Engineer: The target is a putative OsmC-like protein from Kutzneria.

Target sequence: MTVSVQRVGEGRFVARTASGATVDVGGPGFSPVELLEAALAACAAMTAEQLITRRAGADSTFTVVATGAEAEHEVRGVDVAFDLPADEPLATVVPRAVARACKVSRTVEHGAPVAVHLRPE

Starting nanobody, numbered sequentially along the chain: QVQLQESGGGLVQAGGSLTLSCAVSGLTFSDAVMGWFRQAPGKEREFVAAIIVRVGFTYYTDSVKGRFTISRDNAKNTVFLQMNSLKPEDTAVYYCAARYPGGGWFLSARSDYAYWGQGTQVTVSS

Predicted starting complex, target first:
């Protein structure tokens, strides 16, 4: 799976997936840190969706907020929080499901190497 | 060395208003999730409200929605709870609580908050 980000103007970029989904980046669009936060929030929300709706109903709404703790040169951690009552069983099963099934949160938590290449050919 | 200091509690007549403050030191306030909890005599400490300081996102328990407002002042490292339309059932010791990012998955989960103040008494007379 691959995402591209193309410059389309000064400080303006468009991210694209292979399936054609797009997101505006820069300016009024997402920042790179906001994209990282969105990936974590979405992963948590999608992983927990069925657990929540089975108890609160198919029409229930909820928000997952991901907030980065920034230092001068990096994001030092990301808080991911649901705006739901923390009643059992959800208080136990939601964190466990995200910890086991969310690749995004596991990758961020463990860290992964990032290589930057400028050599096309 | 994290310290949370509540103030602003007191006695108020039903229907009245009160503003609680919580001064925070020893942590990076802008990164915190801040909460207010309360404990009535003979009851467990229950969630009232939370704010994600960096973005201002708020969440409230149902019984206080529309009456209470949580807010913050980043310059003073202080979180507030504005309590309006107070009822006798709001009588409790109110605690300020804090956690760092990654401390938990629910804004309302008491066990996710690592740091606590000493509490301030709010008494609502009928």
């Amino acid at each position: 799976m691959t995402v591209s980000v193309q410059r389309v103007g000064e400080g303006r970029f468009v991210a694209r997936t292979a399936s054609g989904a797009t997101v505006d980046v820069g300016g009024p669009g997402f920042s790179p840190v906001e994209l990282l936060e969105a990936a974590l929030a979405a992963c948590a929300a999608m992983t927990a969706e069925q657990l929540i709706t089975r108890r609160a109903g198919a029409d229930s709404t909820f928000t997952v907020v991901a907030t980065g703790a920034e230092a001068e040169h990096e994001v030092r951690g990301v808080d991911v929080a649901f705006d739901l009552p923390a009643d059992e069983p959800l208080a136990t099963v939601v964190p466990r499901a995200v910890a086991r099934a969310c690749k995004v949160s596991r990758t961020v938590e463990h860290g992964a190497p990032v290589a930057v290449h400028l050599r096309p050919e | 060395q994290v310290q949370l200091q509540e103030s602003g509690g007191g006695l108020v007549q039903a229907g009245g208003s009160l503003t609680l403050s919580c001064a925070v030191s020893g942590l990076t306030f802008s990164d915190a999730v801040m909460g207010w909890f309360r404990q009535a005599p003979g009851k467990e400490r229950e969630f009232v409200a939370a704010i994600i300081v960096r973005v201002g996102f708020t969440y409230y328990t149902d019984s206080v929605k529309g009456r209470f407002t949580i807010s913050r002042d980043n310059a003073k490292n202080t979180v507030f709870l504005q309590m309006n339309s107070l009822k006798p059932e709001d009588t409790a010791v109110y605690y300020c609580a804090a956690r760092y990012p990654g401390g938990g998955w629910f804004l309302s989960a008491r066990s996710d908050y690592a740091y606590w103040g000493q509490g301030t008494q709010v008494t609502v007379s009928s």

Analyst: All structures and binding changes here are computed predictions, not lab measurements.

Engineer: Weaker or stronger: the binder with D31→T and R54→Y?

Analyst: Much weaker, by prediction. In the parent sequence, CDR1's D31 rests against target A69, and CDR2's R54 hydrogen-bonds to the backbone of target G68. Tyrosine may not reproduce that long, flexible donor's reach, but the candidate has no reliable pose to check.

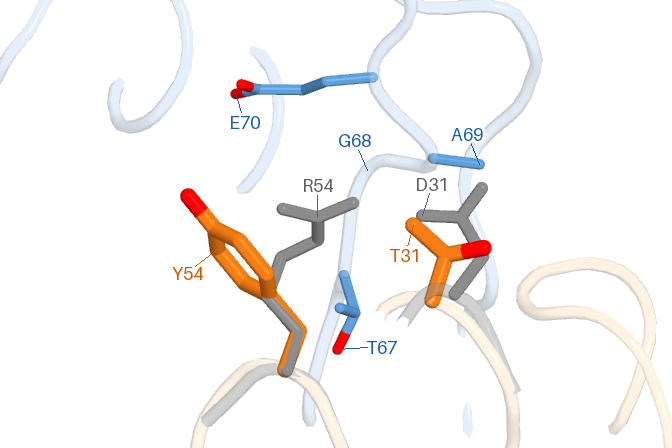
D31→T and R54→Y overlaid on the parent's pose near target T67–E70, with old side chains gray, new ones orange and target residues blue. Here and below, any dashes link polar atoms that lie close in one sampled model; a bond that most other predictions lack is treated as absent in the text.

Engineer: Are D31→S and P101→T bad news for binding?

Analyst: Yes, very bad news in the prediction, which cannot place the binder with certainty. P101 in CDR3 lies against target A69 and D79. Threonine may loosen a loop that proline stiffens, though D31 loses its charge at the same time.

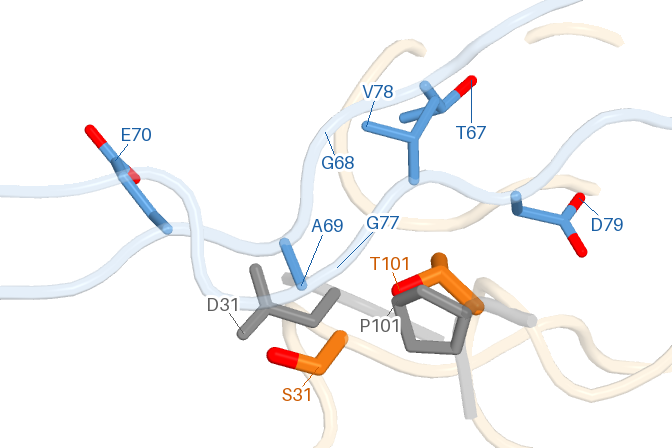
D31→S and P101→T beside target A69 and D79.

Engineer: With I52→L and G104→R, does the binder hold on any differently?

Analyst: Yes, it is predicted to lose hold badly. CDR2's I52 covers target V65 and T67, while CDR3's G104 only grazes target D79 and V80. Leucine branches differently and arginine needs far more room than glycine; without a dependable pose, either could be responsible.

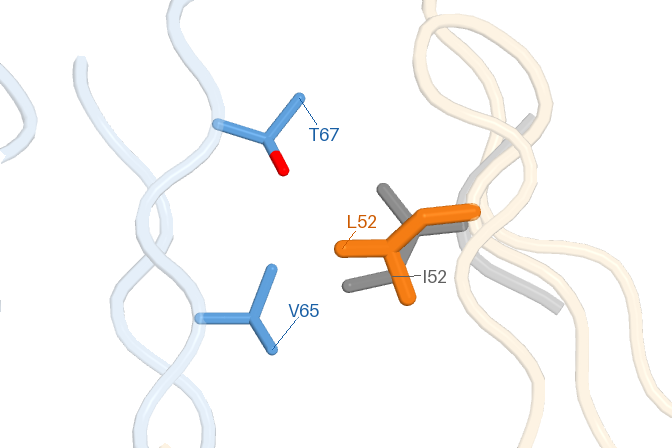
I52→L beside target V65 and T67.

Engineer: Do L107→V and S108→F make it stickier?

Analyst: No, far less sticky, as modelled, with no settled placement. CDR3's L107 touches target A81 and D83 and pairs backbone to backbone with target F82. S108 hydrogen-bonds to the target's loop backbone at L84 and A86. Valine shortens one side chain, and phenylalanine replaces the other's hydroxyl with bulk.

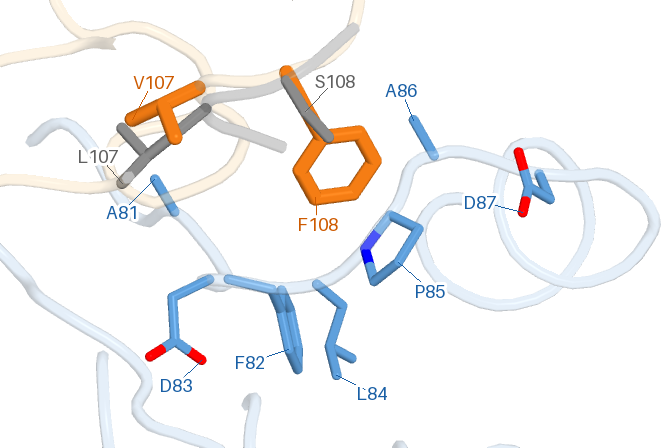
L107→V and S108→F overlaid on the parent's pose along target A81–D87.

Engineer: How would you describe the impact of G102→H and G103→Y?

Analyst: Strongly negative, most likely; the predicted pose becomes uncertain. G102's backbone hydrogen-bonds to target D79, which G103 merely brushes. Glycines allow tight turns, so these rings may distort CDR3 or crowd the target strand.

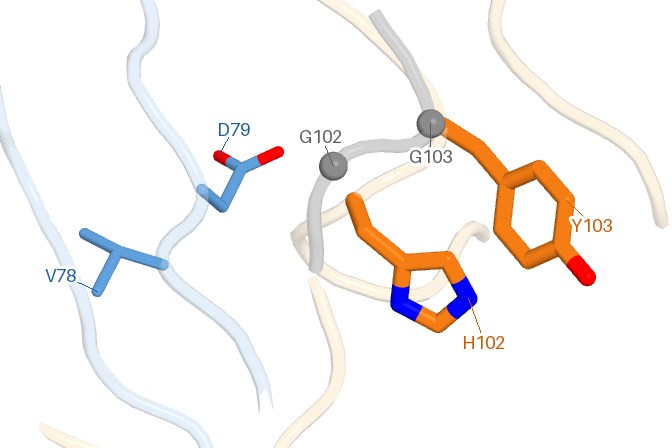
G102→H and G103→Y near target V78 and D79.

Engineer: Weaker or stronger with I52→W and R99→D?

Analyst: Much weaker in the model, with no trustworthy pose. CDR3's R99 forms a salt bridge with target D79, so aspartate would bring like charges together. Tryptophan may also be too large for I52's place over target V65 and T67.

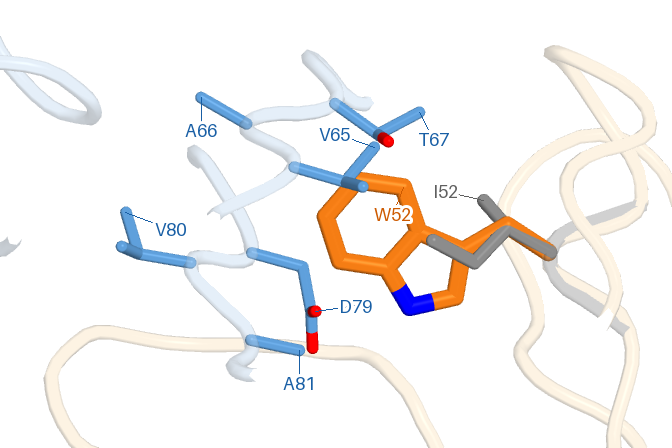
I52→W overlaid on the parent's pose near target V65, T67 and D79.

Engineer: Are G104→S and L107→I bad news?

Analyst: Yes, a large loss is predicted, and the binder's position is unclear. These modest swaps flank the CDR3 stretch that pairs with target F82. The backbone there may be sensitive to losing glycine or gaining a branch close to the chain, but the contacts cannot settle that.

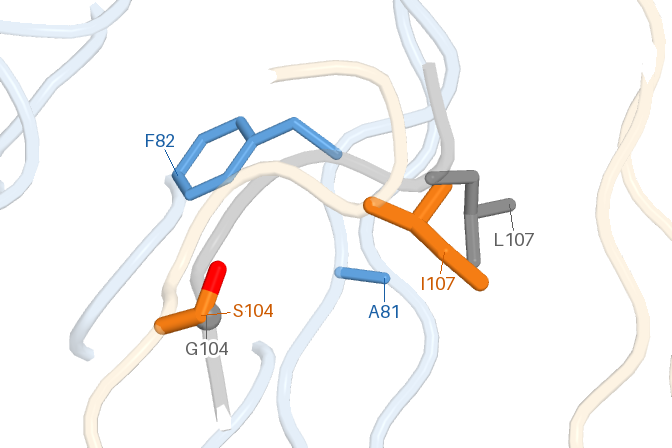
G104→S and L107→I near target A81 and F82.

Engineer: Do F57→Y and P101→F change its hold?

Analyst: Yes, it is predicted to hold on far better. In CDR2, Y57 keeps phenylalanine's contacts with target T63, V65 and D83, and its hydroxyl adds a hydrogen bond to D83. F101 extends beyond proline's A69 and D79 to cover target T67, G68, G77 and V78. The small residues on these strands plausibly leave room for a flat ring.

Elsewhere, binder Y59 gains a hydrogen bond to target L84's backbone, and R110's backbone gains one to target E88. S108 settles against target A86 as F106 leaves it. Neither swap can take sole credit, and both enter the parent sequence.

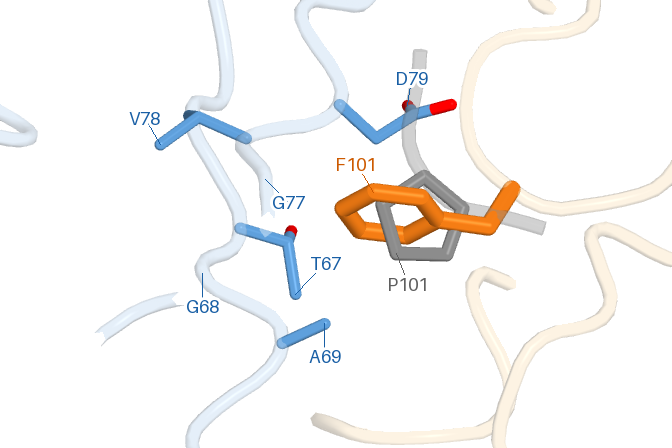
P101→F beside target T67–A69 and G77–D79.

Engineer: Is that parent stickier with F106→V and A109→P?

Analyst: No, much less sticky by prediction, with no credible pose. CDR3's F106 nestles among target F82, L84, L90, A91 and V94, a hydrophobic patch that valine probably underfills. A109 only skims target E88 and A91, but proline could bend the loop.

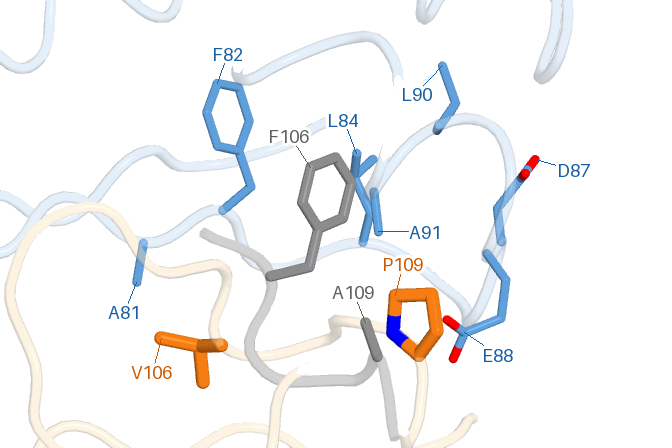
F106→V and A109→P overlaid on the parent's pose near target F82, L84, E88, L90 and A91.

Engineer: What is the impact of V55→F and S108→A?

Analyst: Negative, most likely. CDR2's V55 hardly reaches target T67, whereas F55 leans on target V65. A108 still touches target A86 but lacks serine's hydrogen bonds to the L84 and A86 backbone, and binder Y59's bond to L84 also goes. The added packing apparently does not compensate.

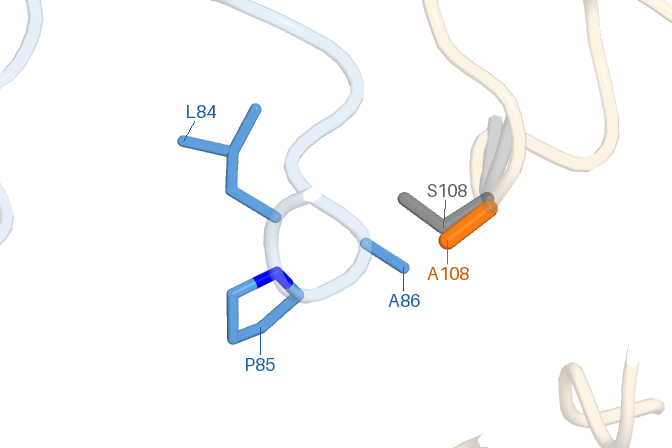
S108→A beside target L84, P85 and A86.

Engineer: Weaker or stronger with R54→K and R99→F?

Analyst: Much weaker, as computed. R54 now rests on target T67, while lysine only grazes T67 through A69. F99 loses the salt bridge to target D79 and finds no lasting replacement, and binder F101 slips off target G77 and V78. That suggests, without proving, that the charge pair steadies CDR3.

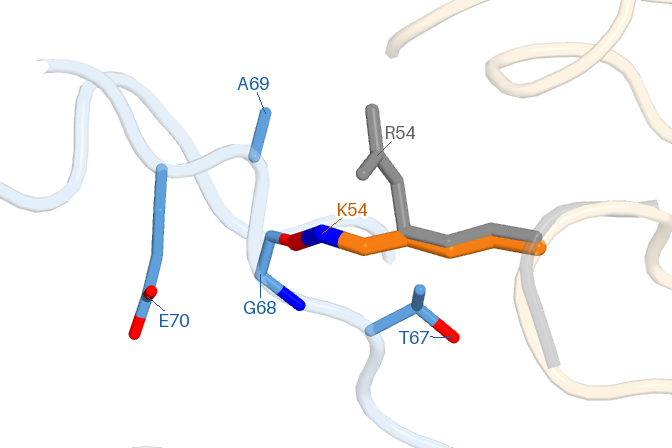
R54→K near target T67–E70.

Engineer: Are F101→K and A109→D bad news?

Analyst: Yes, very bad news for predicted binding, and the pose is unresolved. Lysine could in principle pair with target D79, but lacks F101's broad face for covering the strands. Aspartate at 109 may also be repelled by target E88.

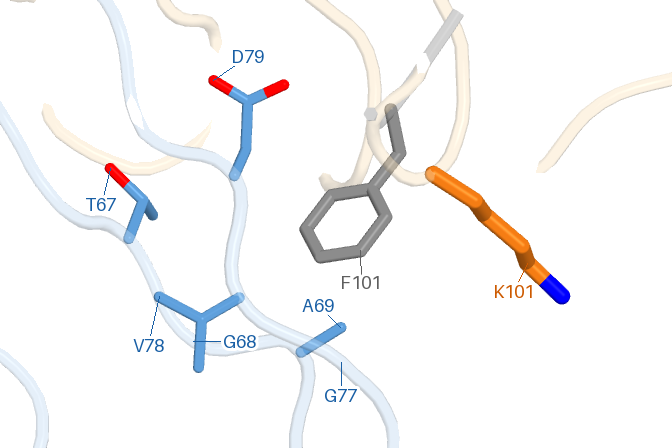
F101→K near target T67–A69 and G77–D79.

Engineer: Does it hold differently with Y57→F and R110→I?

Analyst: Yes, its predicted hold drops sharply. F57 keeps the packing but loses the hydrogen bond to target D83. In CDR3, I110 loses arginine's backbone bond to target E88, as does neighbouring S111. Binder Y59 lets go of target L84's backbone, and F106 replaces S108 against target A86. The polar network appears to matter, though the swaps' shares are unknown.

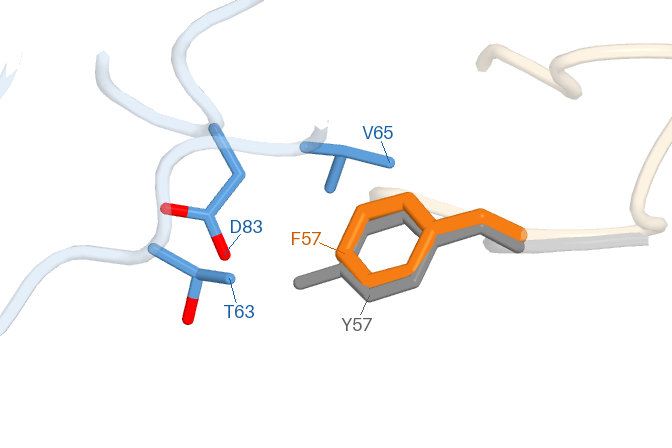
Y57→F beside target T63, V65 and D83.

Engineer: Do Y100→R and F106→Y make it stickier?

Analyst: Yes, stickier in the prediction. Y106 stays against target L84, L90 and A91, giving up F82 and V94 but hydrogen-bonding to P85's backbone. That plausibly suits a hydrophobic patch edged by exposed backbone. R100, like the tyrosine before it, scarcely meets target D79, so contacts don't reveal its contribution. Binder R54 also gains contact with target A69, and L107 with F82. Both swaps join the parent sequence.

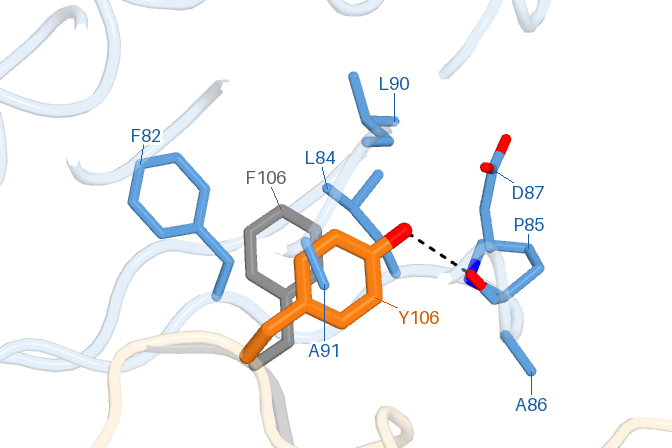
F106→Y among target F82, L84, P85, L90 and A91.

Engineer: How would you describe the impact of Y57→F and W105→V?

Analyst: Strongly negative, most likely, with no convincing predicted pose. CDR3's W105 lies against target V80, P95 and V98 while its backbone pairs with F82. Valine probably cannot span that space between strand and helix, and F57 again lacks the hydroxyl for target D83.

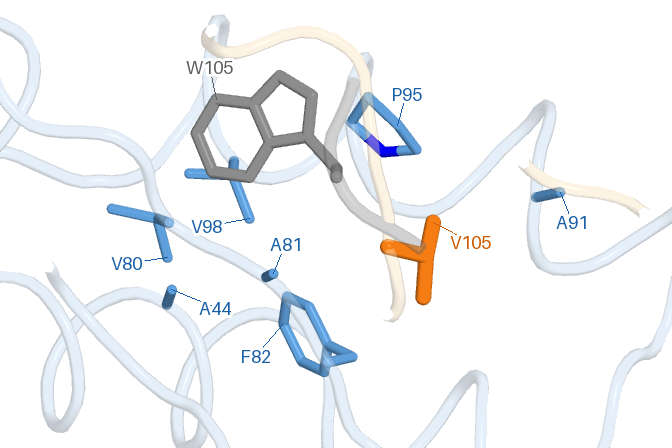
W105→V near target V80, F82, P95 and V98.

Engineer: Which design comes out best?

Analyst: The one carrying F57→Y, Y100→R, P101→F and F106→Y. It has a confidently modelled interface and far better predicted binding than the start.

Final sequence: QVQLQESGGGLVQAGGSLTLSCAVSGLTFSDAVMGWFRQAPGKEREFVAAIIVRVGYTYYTDSVKGRFTISRDNAKNTVFLQMNSLKPEDTAVYYCAARRFGGGWYLSARSDYAYWGQGTQVTVSS

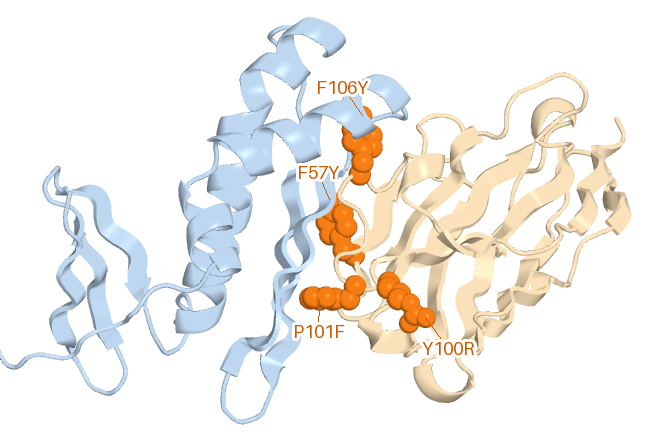
The final complex, with the target pale blue, the binder pale orange and side chains that differ from the start as orange spheres.

Engineer: What does this target want from a binder?

Analyst: The predictions favor a CDR3 running along the target's D79–D83 strand, with binder W105 and L107 pairing with F82's backbone and R99 countering D79. They favor large rings in the binder: phenylalanine at 101 over the strands, tryptophan at 105 toward the helix, and tyrosine at 106 by target L84 and P85. Hydroxyls at binder 57, 59 and 108 suit target D83 and the following loop, while binder 110 and 111 engage E88.

They argue against shrinking those rings, removing the hydroxyls or R99's charge, and replacing the glycines at 102–104. Even conservative swaps at I52, R54 and L107 appear in poor candidates. Since every candidate pairs its swaps, these preferences for individual positions remain inferences.